Researcher: The target is an HTH tetR-type domain-containing protein.

Target sequence: MGTTATQPSLWDRSRQAVVASIFDTAMRLFAEQGYEATTIAQIAKEAGISQRSLFRYFGTKEDIVCGEQEELGELLRATVEAQPAAATAWEALRAGFEVLMEAHGEPGKLLEITTLIFDTPPLRARYTQKRLRWQELVQPAVTARMPAGEGPLPQVRAAAVTATVFACVDAATEAWVRSGGSADLATLYDEALAAVRG

Starting minibinder sequence: MTVGELLLESILFRIKFGKKVRKFLYDMRKDHGEELAEEILELDDLYIEFDRSLKRFIDTLERMAKKLQ

Predicted starting complex, target first:
């Protein structure tokens, strides 16, 4: 029906309301019938749009939940790049994740979405894939903070530092989720990093 | 204020403001969609134009920051 219409629906003109409606509908259906049982077709139908219109906004079911990760990755990169030249790679990356936490706003909403991701294997896989992209985004800035060295040494060091920080963030995040949000995420991260670095 | 500081603040503002606008428009459509339909659609369109300009502002700051490195 939507592909045969001569004029787009009002939904197509109200981009922000459509995006919010798709997300709200998806989260409700995931809660009612489970993530796996919920299809793109069901989400589109219940949101009052065609599947074609939904694909205009999201490429996959997972991206409905994980789609904001690209902007957060850019914020992380920009924060790392903006740190003082004297800051170590460790300090710059920590500052980046601190700014990401500020950007999320309401802790209760973040906890709800993150819990769904960590409890749902395909969502967790997509989340992990996006986090690997973030590591690629920050690599040049992290490499620039490594000591000069022969051949691949600065890049290898940067990759190791970056992967370590991300692993510590992920461990802290999962512990935070399992605490129901009661533990302090920054404290959990600092403890995780201390366990790795000594 | 340095170029890098303004760049960072601008990116953070864009993310936080976008979340607020999206929630506001969704709530207004749910609660007042009949009586405020035209205004809601106009705000949505205006936000899109604003965000496009803000993104270009940020992109310009990024190029400035790289040149001053």
């Amino acid at each position: 029906m939507g592909t045969t219409a001569t004029q787009p629906s009002l939904w197509d003109r109200s981009r922000q309301a459509v995006v919010a409606s798709i997300f709200d509908t998806a989260m409700r259906l995931f809660a009612e019938q489970g993530y796996e049982a919920t299809t793109i077709a069901q989400i589109a139908k219940e949101a009052g749009i065609s599947q074609r219109s939904l694909f205009r906004y999201f490429g996959t079911k997972e991206d409905i939940v994980c789609g904001e990760q690209e902007e957060l990755g850019e914020l992380l990169r920009a924060t790392v790049e903006a740190q003082p030249a004297a800051a170590t790679a460790w300090e710059a990356l920590r500052a980046g994740f601190e700014v990401l936490m500020e950007a999320h706003g309401e802790p209760g909403k973040l906890l709800e979405i993150t819990t769904l991701i960590f409890d749902t294997p395909p969502l967790r896989a997509r989340y992990t894939q996006k986090r690997l992209r973030w590591q690629e985004l920050v690599q040049p800035a992290v490499t620039a903070r490594m000591p000069a060295g022969e051949g691949p040494l600065p890049q290898v060091r940067a990759a190791a530092v970056t992967a370590t920080v991300f692993a510590c963030v992920d461990a802290a995040t999962e512990a935070w989720v399992r605490s129901g949000g009661s533990a302090d995420l920054a404290t959990l991260y600092d403890e995780a990093l201390a366990a790795v670095r000594g | 204020m340095t170029v890098g500081e303004l760049l960072l603040e601008s990116i953070l503002f864009r993310i936080k403001f976008g979340k607020k606008v999206r929630k506001f428009l969704y709530d207004m459509r749910k609660d007042h969609g009949e009586e405020l339909a035209e205004e809601i659609l106009e705000l949505d369109d205006l936000y899109i134009e604003f965000d496009r300009s803000l993104k270009r502002f940020i992109d310009t700051l990024e190029r400035m920051a790289k040149k001053l490195q």

Modeller: Every structure and every effect on binding discussed here is computed, not measured.

Researcher: The first round makes the edit R29V in the binder's helix. How does it fare?

Modeller: It ranks far higher than the start and becomes the incumbent, the design that further edits build on. Arg29 lies against target Trp11, whereas valine touches Leu10, Trp11 and Ala17. Binder Tyr26 and Lys30 also settle against target Trp11, and binder Ala37 meets Leu10. A compact nonpolar side chain probably suits this hydrophobic patch better than a long, charged one.

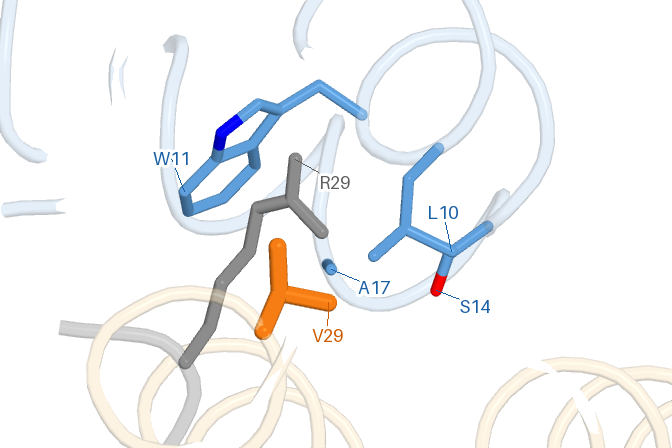
R29V is shown with the old side chain in gray, the new one in orange, and target Leu10, Trp11, Ser14 and Ala17 in blue. These views use one predicted model apiece and draw its polar contacts as dashes; the description keeps to bonds found in a majority of the models.

Researcher: What about R14K together with L25R?

Modeller: The pair comes out far behind the incumbent. Beforehand, binder Arg14 grazes target Glu71 and binder Leu25 rests on target Gln16. Afterwards the binder cannot be placed reliably, so the new contacts are unknown. Replacing leucine with a charged residue is the bigger chemical change, but neither edit is isolated.

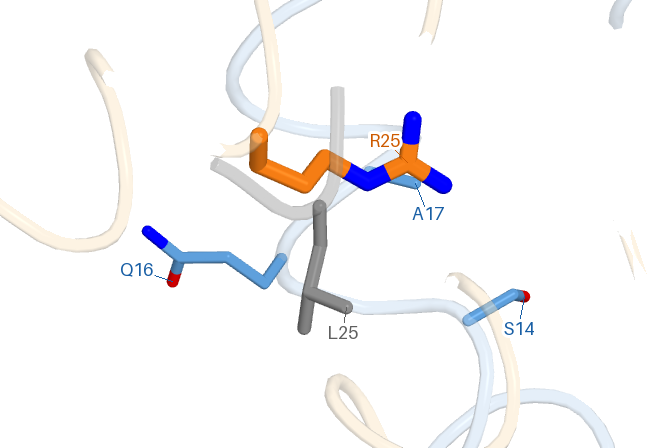
L25R is shown with target Ser14, Gln16 and Ala17.

Researcher: And R22Y with L41D?

Modeller: That is computed to be strongly unfavorable. In the incumbent, Arg22 forms a salt bridge with target Glu68 and lies along Gln16 and Val19, while binder Leu41 contacts target Leu10, Arg13 and Ser14. The variant yields no dependable arrangement. Losing the charge pair could be responsible, as could putting a carboxylate beside target Leu10.

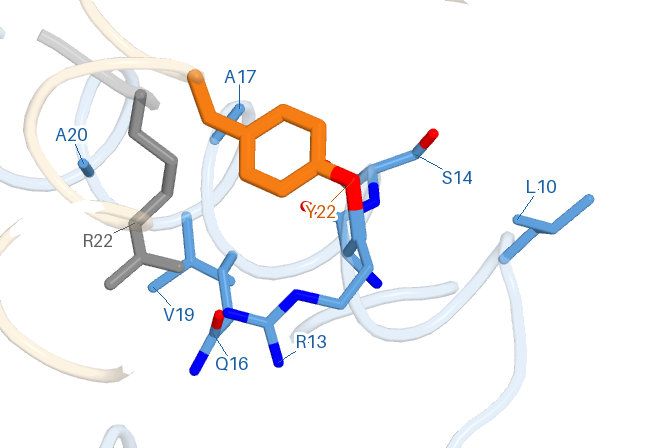
R22Y appears with target Leu10, Arg13, Ser14, Gln16, Ala17, Val19 and Ala20.

Researcher: What does Y47R do by itself, further along the helix?

Modeller: It ranks far lower. Binder Tyr47 leans on target Gln16, and with arginine there the prediction settles on no clear complex. The flat ring may give the glutamine a surface that a flexible, charged chain cannot.

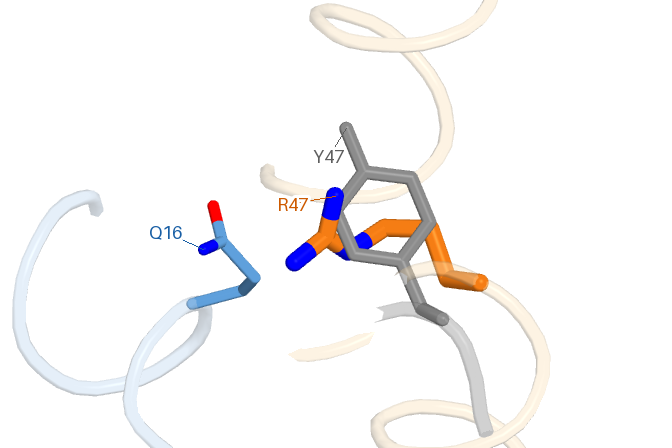
Y47R is shown with target Gln16.

Researcher: How does D44E compare?

Modeller: The modelled interface deteriorates sharply. Binder Asp44 hydrogen-bonds to target Ser14, a loop residue, and to the backbone of Arg15 and Gln16 in the adjoining helix. Glutamate keeps those bonds, but its packing shifts from Arg15 to Gln16. Binder Ile48 loses target Arg15, binder Leu12 loses target Leu75, and the salt bridge from binder Lys16 to target Glu102 breaks. The extra methylene seemingly preserves the local bonds at the cost of displacing the binder.

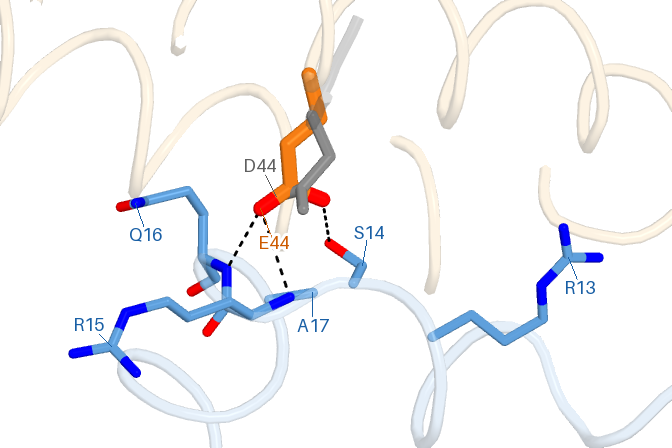
D44E is shown among target Arg13, Ser14, Arg15, Gln16 and Ala17.

Researcher: Suppose R14K is paired with A37L.

Modeller: The result is inferior by the score. Lys14 makes a salt bridge with target Glu71, which the arginine only brushes, and Leu37 touches target Leu10 just as the alanine does. These contacts do not explain the decline, and either edit could cause it.

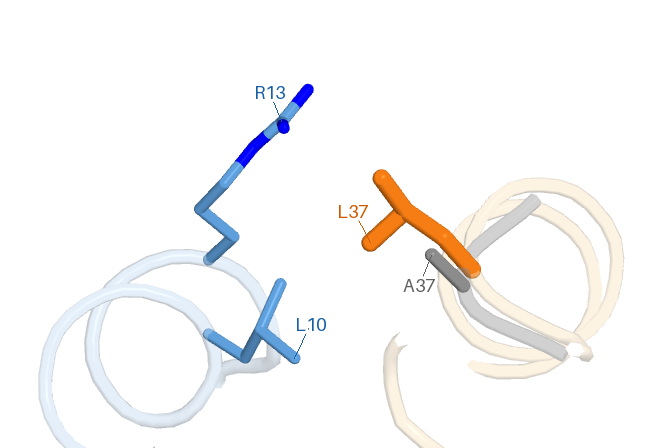
A37L is drawn with target Leu10 and Arg13.

Researcher: And if A37L comes with Y26R?

Modeller: That variant ranks far lower, with no trustworthy placement on the target. The incumbent's Tyr26 lies against target Trp11, Ala20 and Ser21 and hydrogen-bonds to Asp24, while its Ala37 meets target Leu10. Arginine may replace the ring's packing poorly, though A37L appears in both this pair and the previous one and may share the blame.

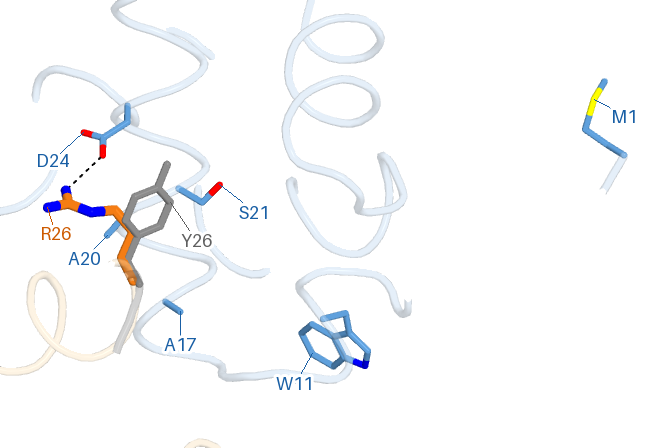
Y26R is shown with target Met1, Trp11, Ala17, Ala20, Ser21 and Asp24.

Researcher: What happens with Y47K?

Modeller: It comes out far behind. The ring that rests on target Gln16 is gone, and the binder's position becomes too uncertain to assign contacts. Lysine and arginine thus behave alike here. Either the ring matters or positive charge is unwelcome near target Arg15, and these edits cannot separate the two explanations.

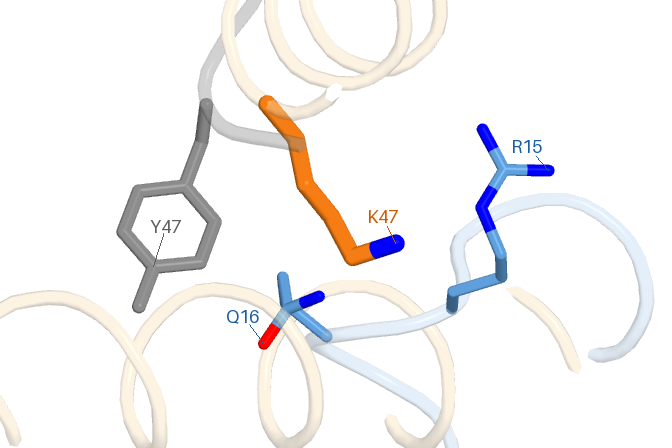
Y47K is laid onto the earlier design's pose, with target Arg15 and Gln16 drawn.

Researcher: Near the binder's N-terminus, what is the effect of L8A?

Modeller: The modelled interface improves greatly, so the incumbent now carries L8A with R29V. Leu8 contacts target Thr79, whereas alanine sits against Ala78, and binder Lys16 gains packing against target Glu102. The smaller side chain plausibly lets this end of the binder seat more snugly on the target's helices.

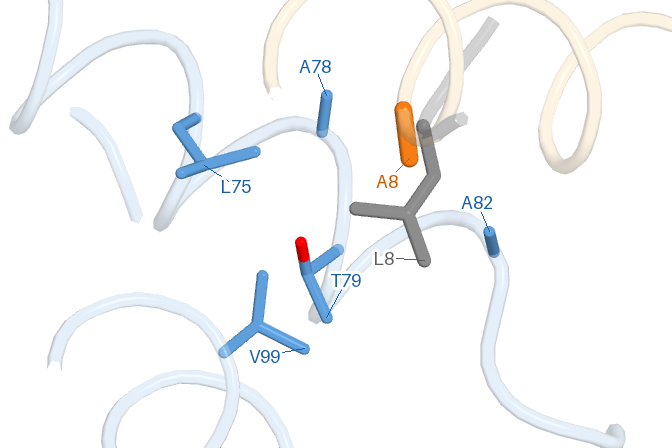
L8A appears with target Leu75, Ala78, Thr79, Ala82 and Val99.

Researcher: How does I40E do against that incumbent?

Modeller: It ranks about level and is not kept. Binder Ile40 only skims target Leu10 and Ser14, and glutamate finds no lasting partner. Binder Tyr26 gains packing against target Asp24, while binder Lys16 loses its packing on target Glu102 and binder Lys19 its salt bridge to target Glu68. Position 40 appears peripheral enough to accept a charge.

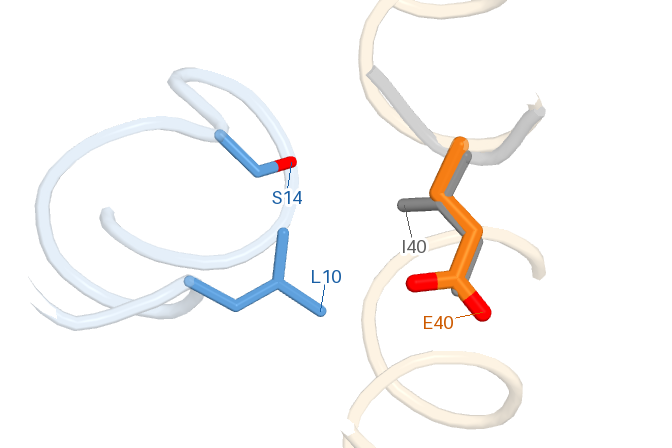
I40E is shown with target Leu10 and Ser14.

Researcher: This round combines L7A and I15H. What comes of it?

Modeller: The combination is computed to be unfavorable. Ala7 gives up the leucine's contact with target Ala78. Binder Ile15 lies against target Glu71, Leu72 and Leu75; histidine keeps Leu72, reaches Glu68 and Ala103 and hydrogen-bonds to Glu71, but leaves Leu75. Binder Lys16 shifts its packing from target Glu102 to Ala103, whose backbone loses a hydrogen bond from binder Lys19. The new polar bond may not repay the lost nonpolar contact, although the cost cannot be assigned to one edit.

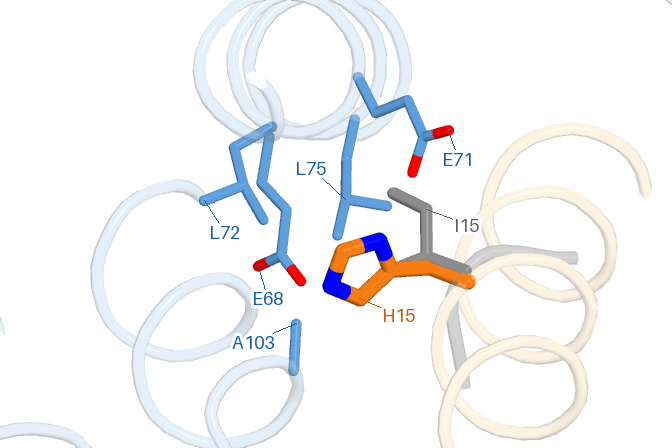
I15H is shown among target Glu68, Glu71, Leu72, Leu75 and Ala103.

Researcher: What about I11L plus K19N?

Modeller: The prediction is essentially unchanged, and the incumbent stays. Either side chain at binder position 11 rests on target Leu75. Lys19 pairs with target Glu68 and bonds to the backbone of Ala103 and His104, whereas asparagine hardly reaches Glu68 and Ala103. Binder Arg14 meanwhile gains a salt bridge to target Glu71. The lysine's bonds may be dispensable, or their loss may be offset.

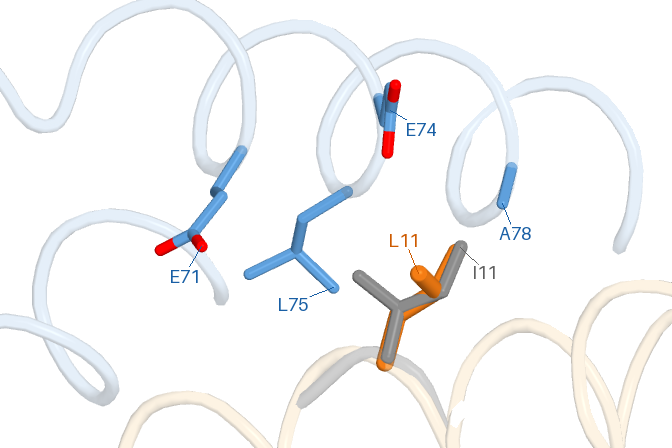
I11L is drawn with target Glu71, Glu74, Leu75 and Ala78.

Researcher: And I40Q?

Modeller: It roughly ties with the incumbent and is set aside. Glutamine keeps only a faint touch on target Leu10, where isoleucine also brushes Ser14. Binder Glu34 gains a hydrogen bond to the backbone of target Leu10 and a salt bridge with Arg13, while binder Val29 loses target Ala17. With two polar replacements tolerated, position 40 probably contributes little.

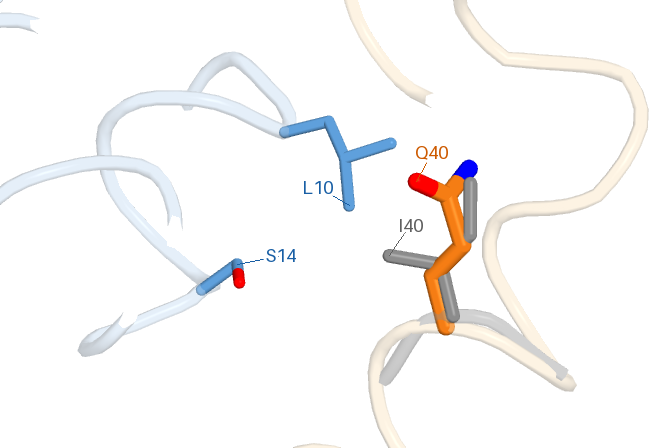
I40Q appears with target Leu10 and Ser14.

Researcher: What does the prediction make of D44Q?

Modeller: It ranks lower. Glutamine retains the aspartate's hydrogen bonds to target Ser14 and the backbone of Arg15 and Gln16, and adds one to the backbone of Arg13. Yet neither it nor binder Ile48 now packs against target Arg15, and binder Lys16 loses its packing on target Glu102. Glutamate and glutamine differ in charge but are both a carbon longer than aspartate, which suggests that length is the constraint.

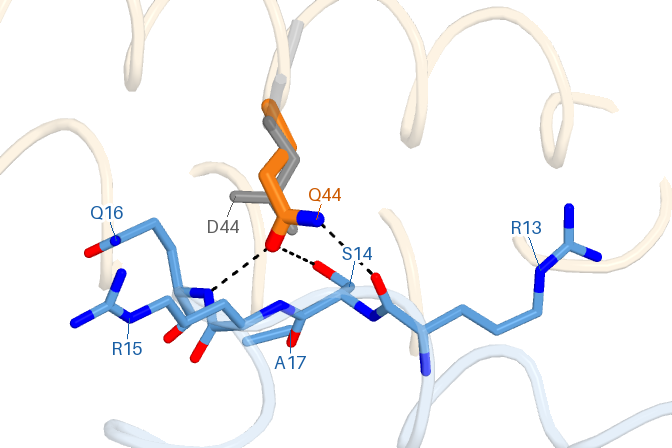
D44Q is shown among target Arg13, Ser14, Arg15, Gln16 and Ala17.

Researcher: How does Y26F turn out?

Modeller: It is about equal by the score, so tyrosine stays. Phenylalanine keeps the contacts with target Trp11, Ala20 and Ser21 but lacks the hydroxyl that bonds to Asp24. Binder Lys19 also loses its salt bridge to target Glu68. The ring's packing therefore seems to matter more than the hydrogen bond.

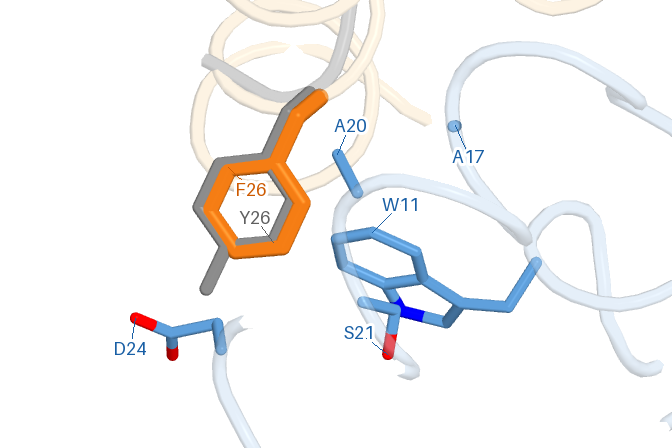
Y26F is shown with target Trp11, Ala17, Ala20, Ser21 and Asp24.

Researcher: What follows from G18R together with A65K?

Modeller: The pair comes out ahead, and both edits join the incumbent. Neither Gly18 nor Ala65 has a consistent target contact. Arg18 lies against target Glu68 and forms salt bridges with it and Glu71. Lys65, near the binder's C-terminus, pairs with target Glu81, though it also approaches the like charge of Arg77.

Binder Arg14 gains a salt bridge to target Glu71, and binder Arg22 a hydrogen bond to target Gln16. Binder Lys19 trades its bonds to target Glu68 and Ala103 for packing against His104. Better matching of the target's acidic residues is a likely cause, but neither edit can be credited alone.

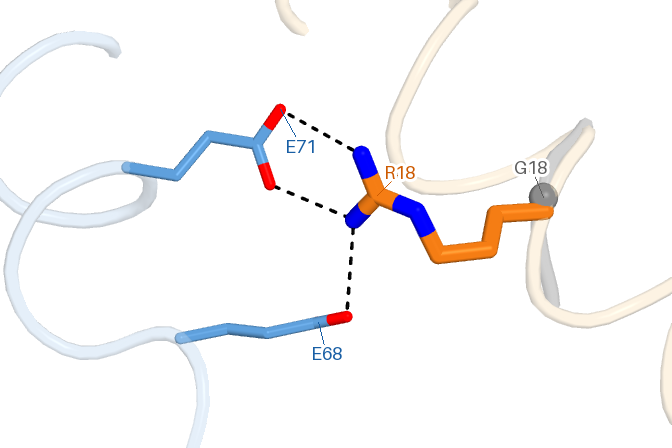
G18R is drawn with target Glu68 and Glu71.

Researcher: And L41S?

Modeller: The ranking hardly moves, and the edit is not adopted. Leu41 touches target Leu10, Arg13 and Ser14, while serine keeps only Arg13, and binder Lys30 loses target Trp11. Leucine thus appears dispensable here. That hints that the earlier drop with R22Y and L41D stems from the edit at 22 or from aspartate itself, although the incumbent differs between those rounds.

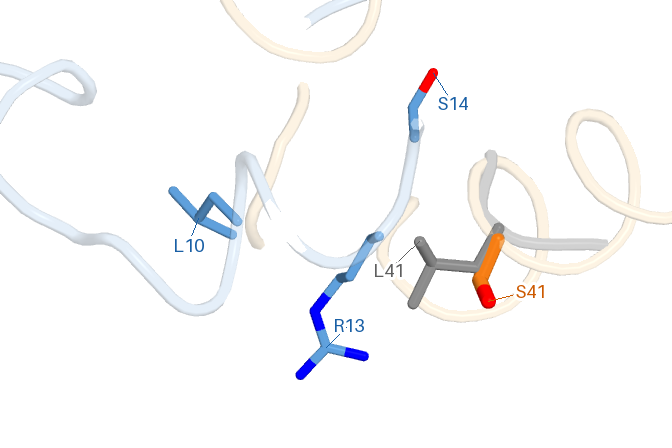
L41S appears with target Leu10, Arg13 and Ser14.

Researcher: Which design stands highest overall?

Modeller: The one carrying L8A, G18R, R29V and A65K. It ranks far higher than the start, and its interface is predicted with confidence.

Final sequence: MTVGELLAESILFRIKFRKKVRKFLYDMVKDHGEELAEEILELDDLYIEFDRSLKRFIDTLERMKKKLQ

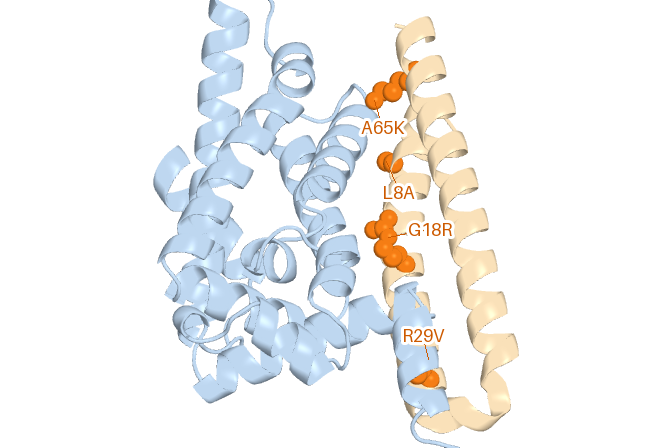
The whole final complex is shown with the target in pale blue, the binder in pale orange and the side chains that differ from the start as orange spheres.

Researcher: What does this target want from a binder?

Modeller: The predictions favor a long helix with compact nonpolar side chains at two places: valine at 29 against target Leu10, Trp11 and Ala17, and alanine at 8 against target Ala78. They favor aspartate at 44, bonding to target Ser14 and the backbone just beyond it, tyrosine at 47 against target Gln16, and an aromatic ring at 26, with or without a hydroxyl.

On the less certain evidence of paired edits, they favor nonpolar residues at 7, 11 and 15 around target Leu75 and Ala78, and leucine at 25 beside target Gln16. The same goes for arginines at 18 and 22 facing the acidic patch of target Glu68 and Glu71, and lysine at 65 near target Glu81.

Binder position 40 tolerates polar replacements, and 41 accepts serine. The predictions discourage leucine at 8, arginine at 29, a longer side chain at 44 and a basic one at 47. An added hydrogen bond or salt bridge does not by itself improve predicted binding, so each edit is best judged by how the whole helix sits on the target.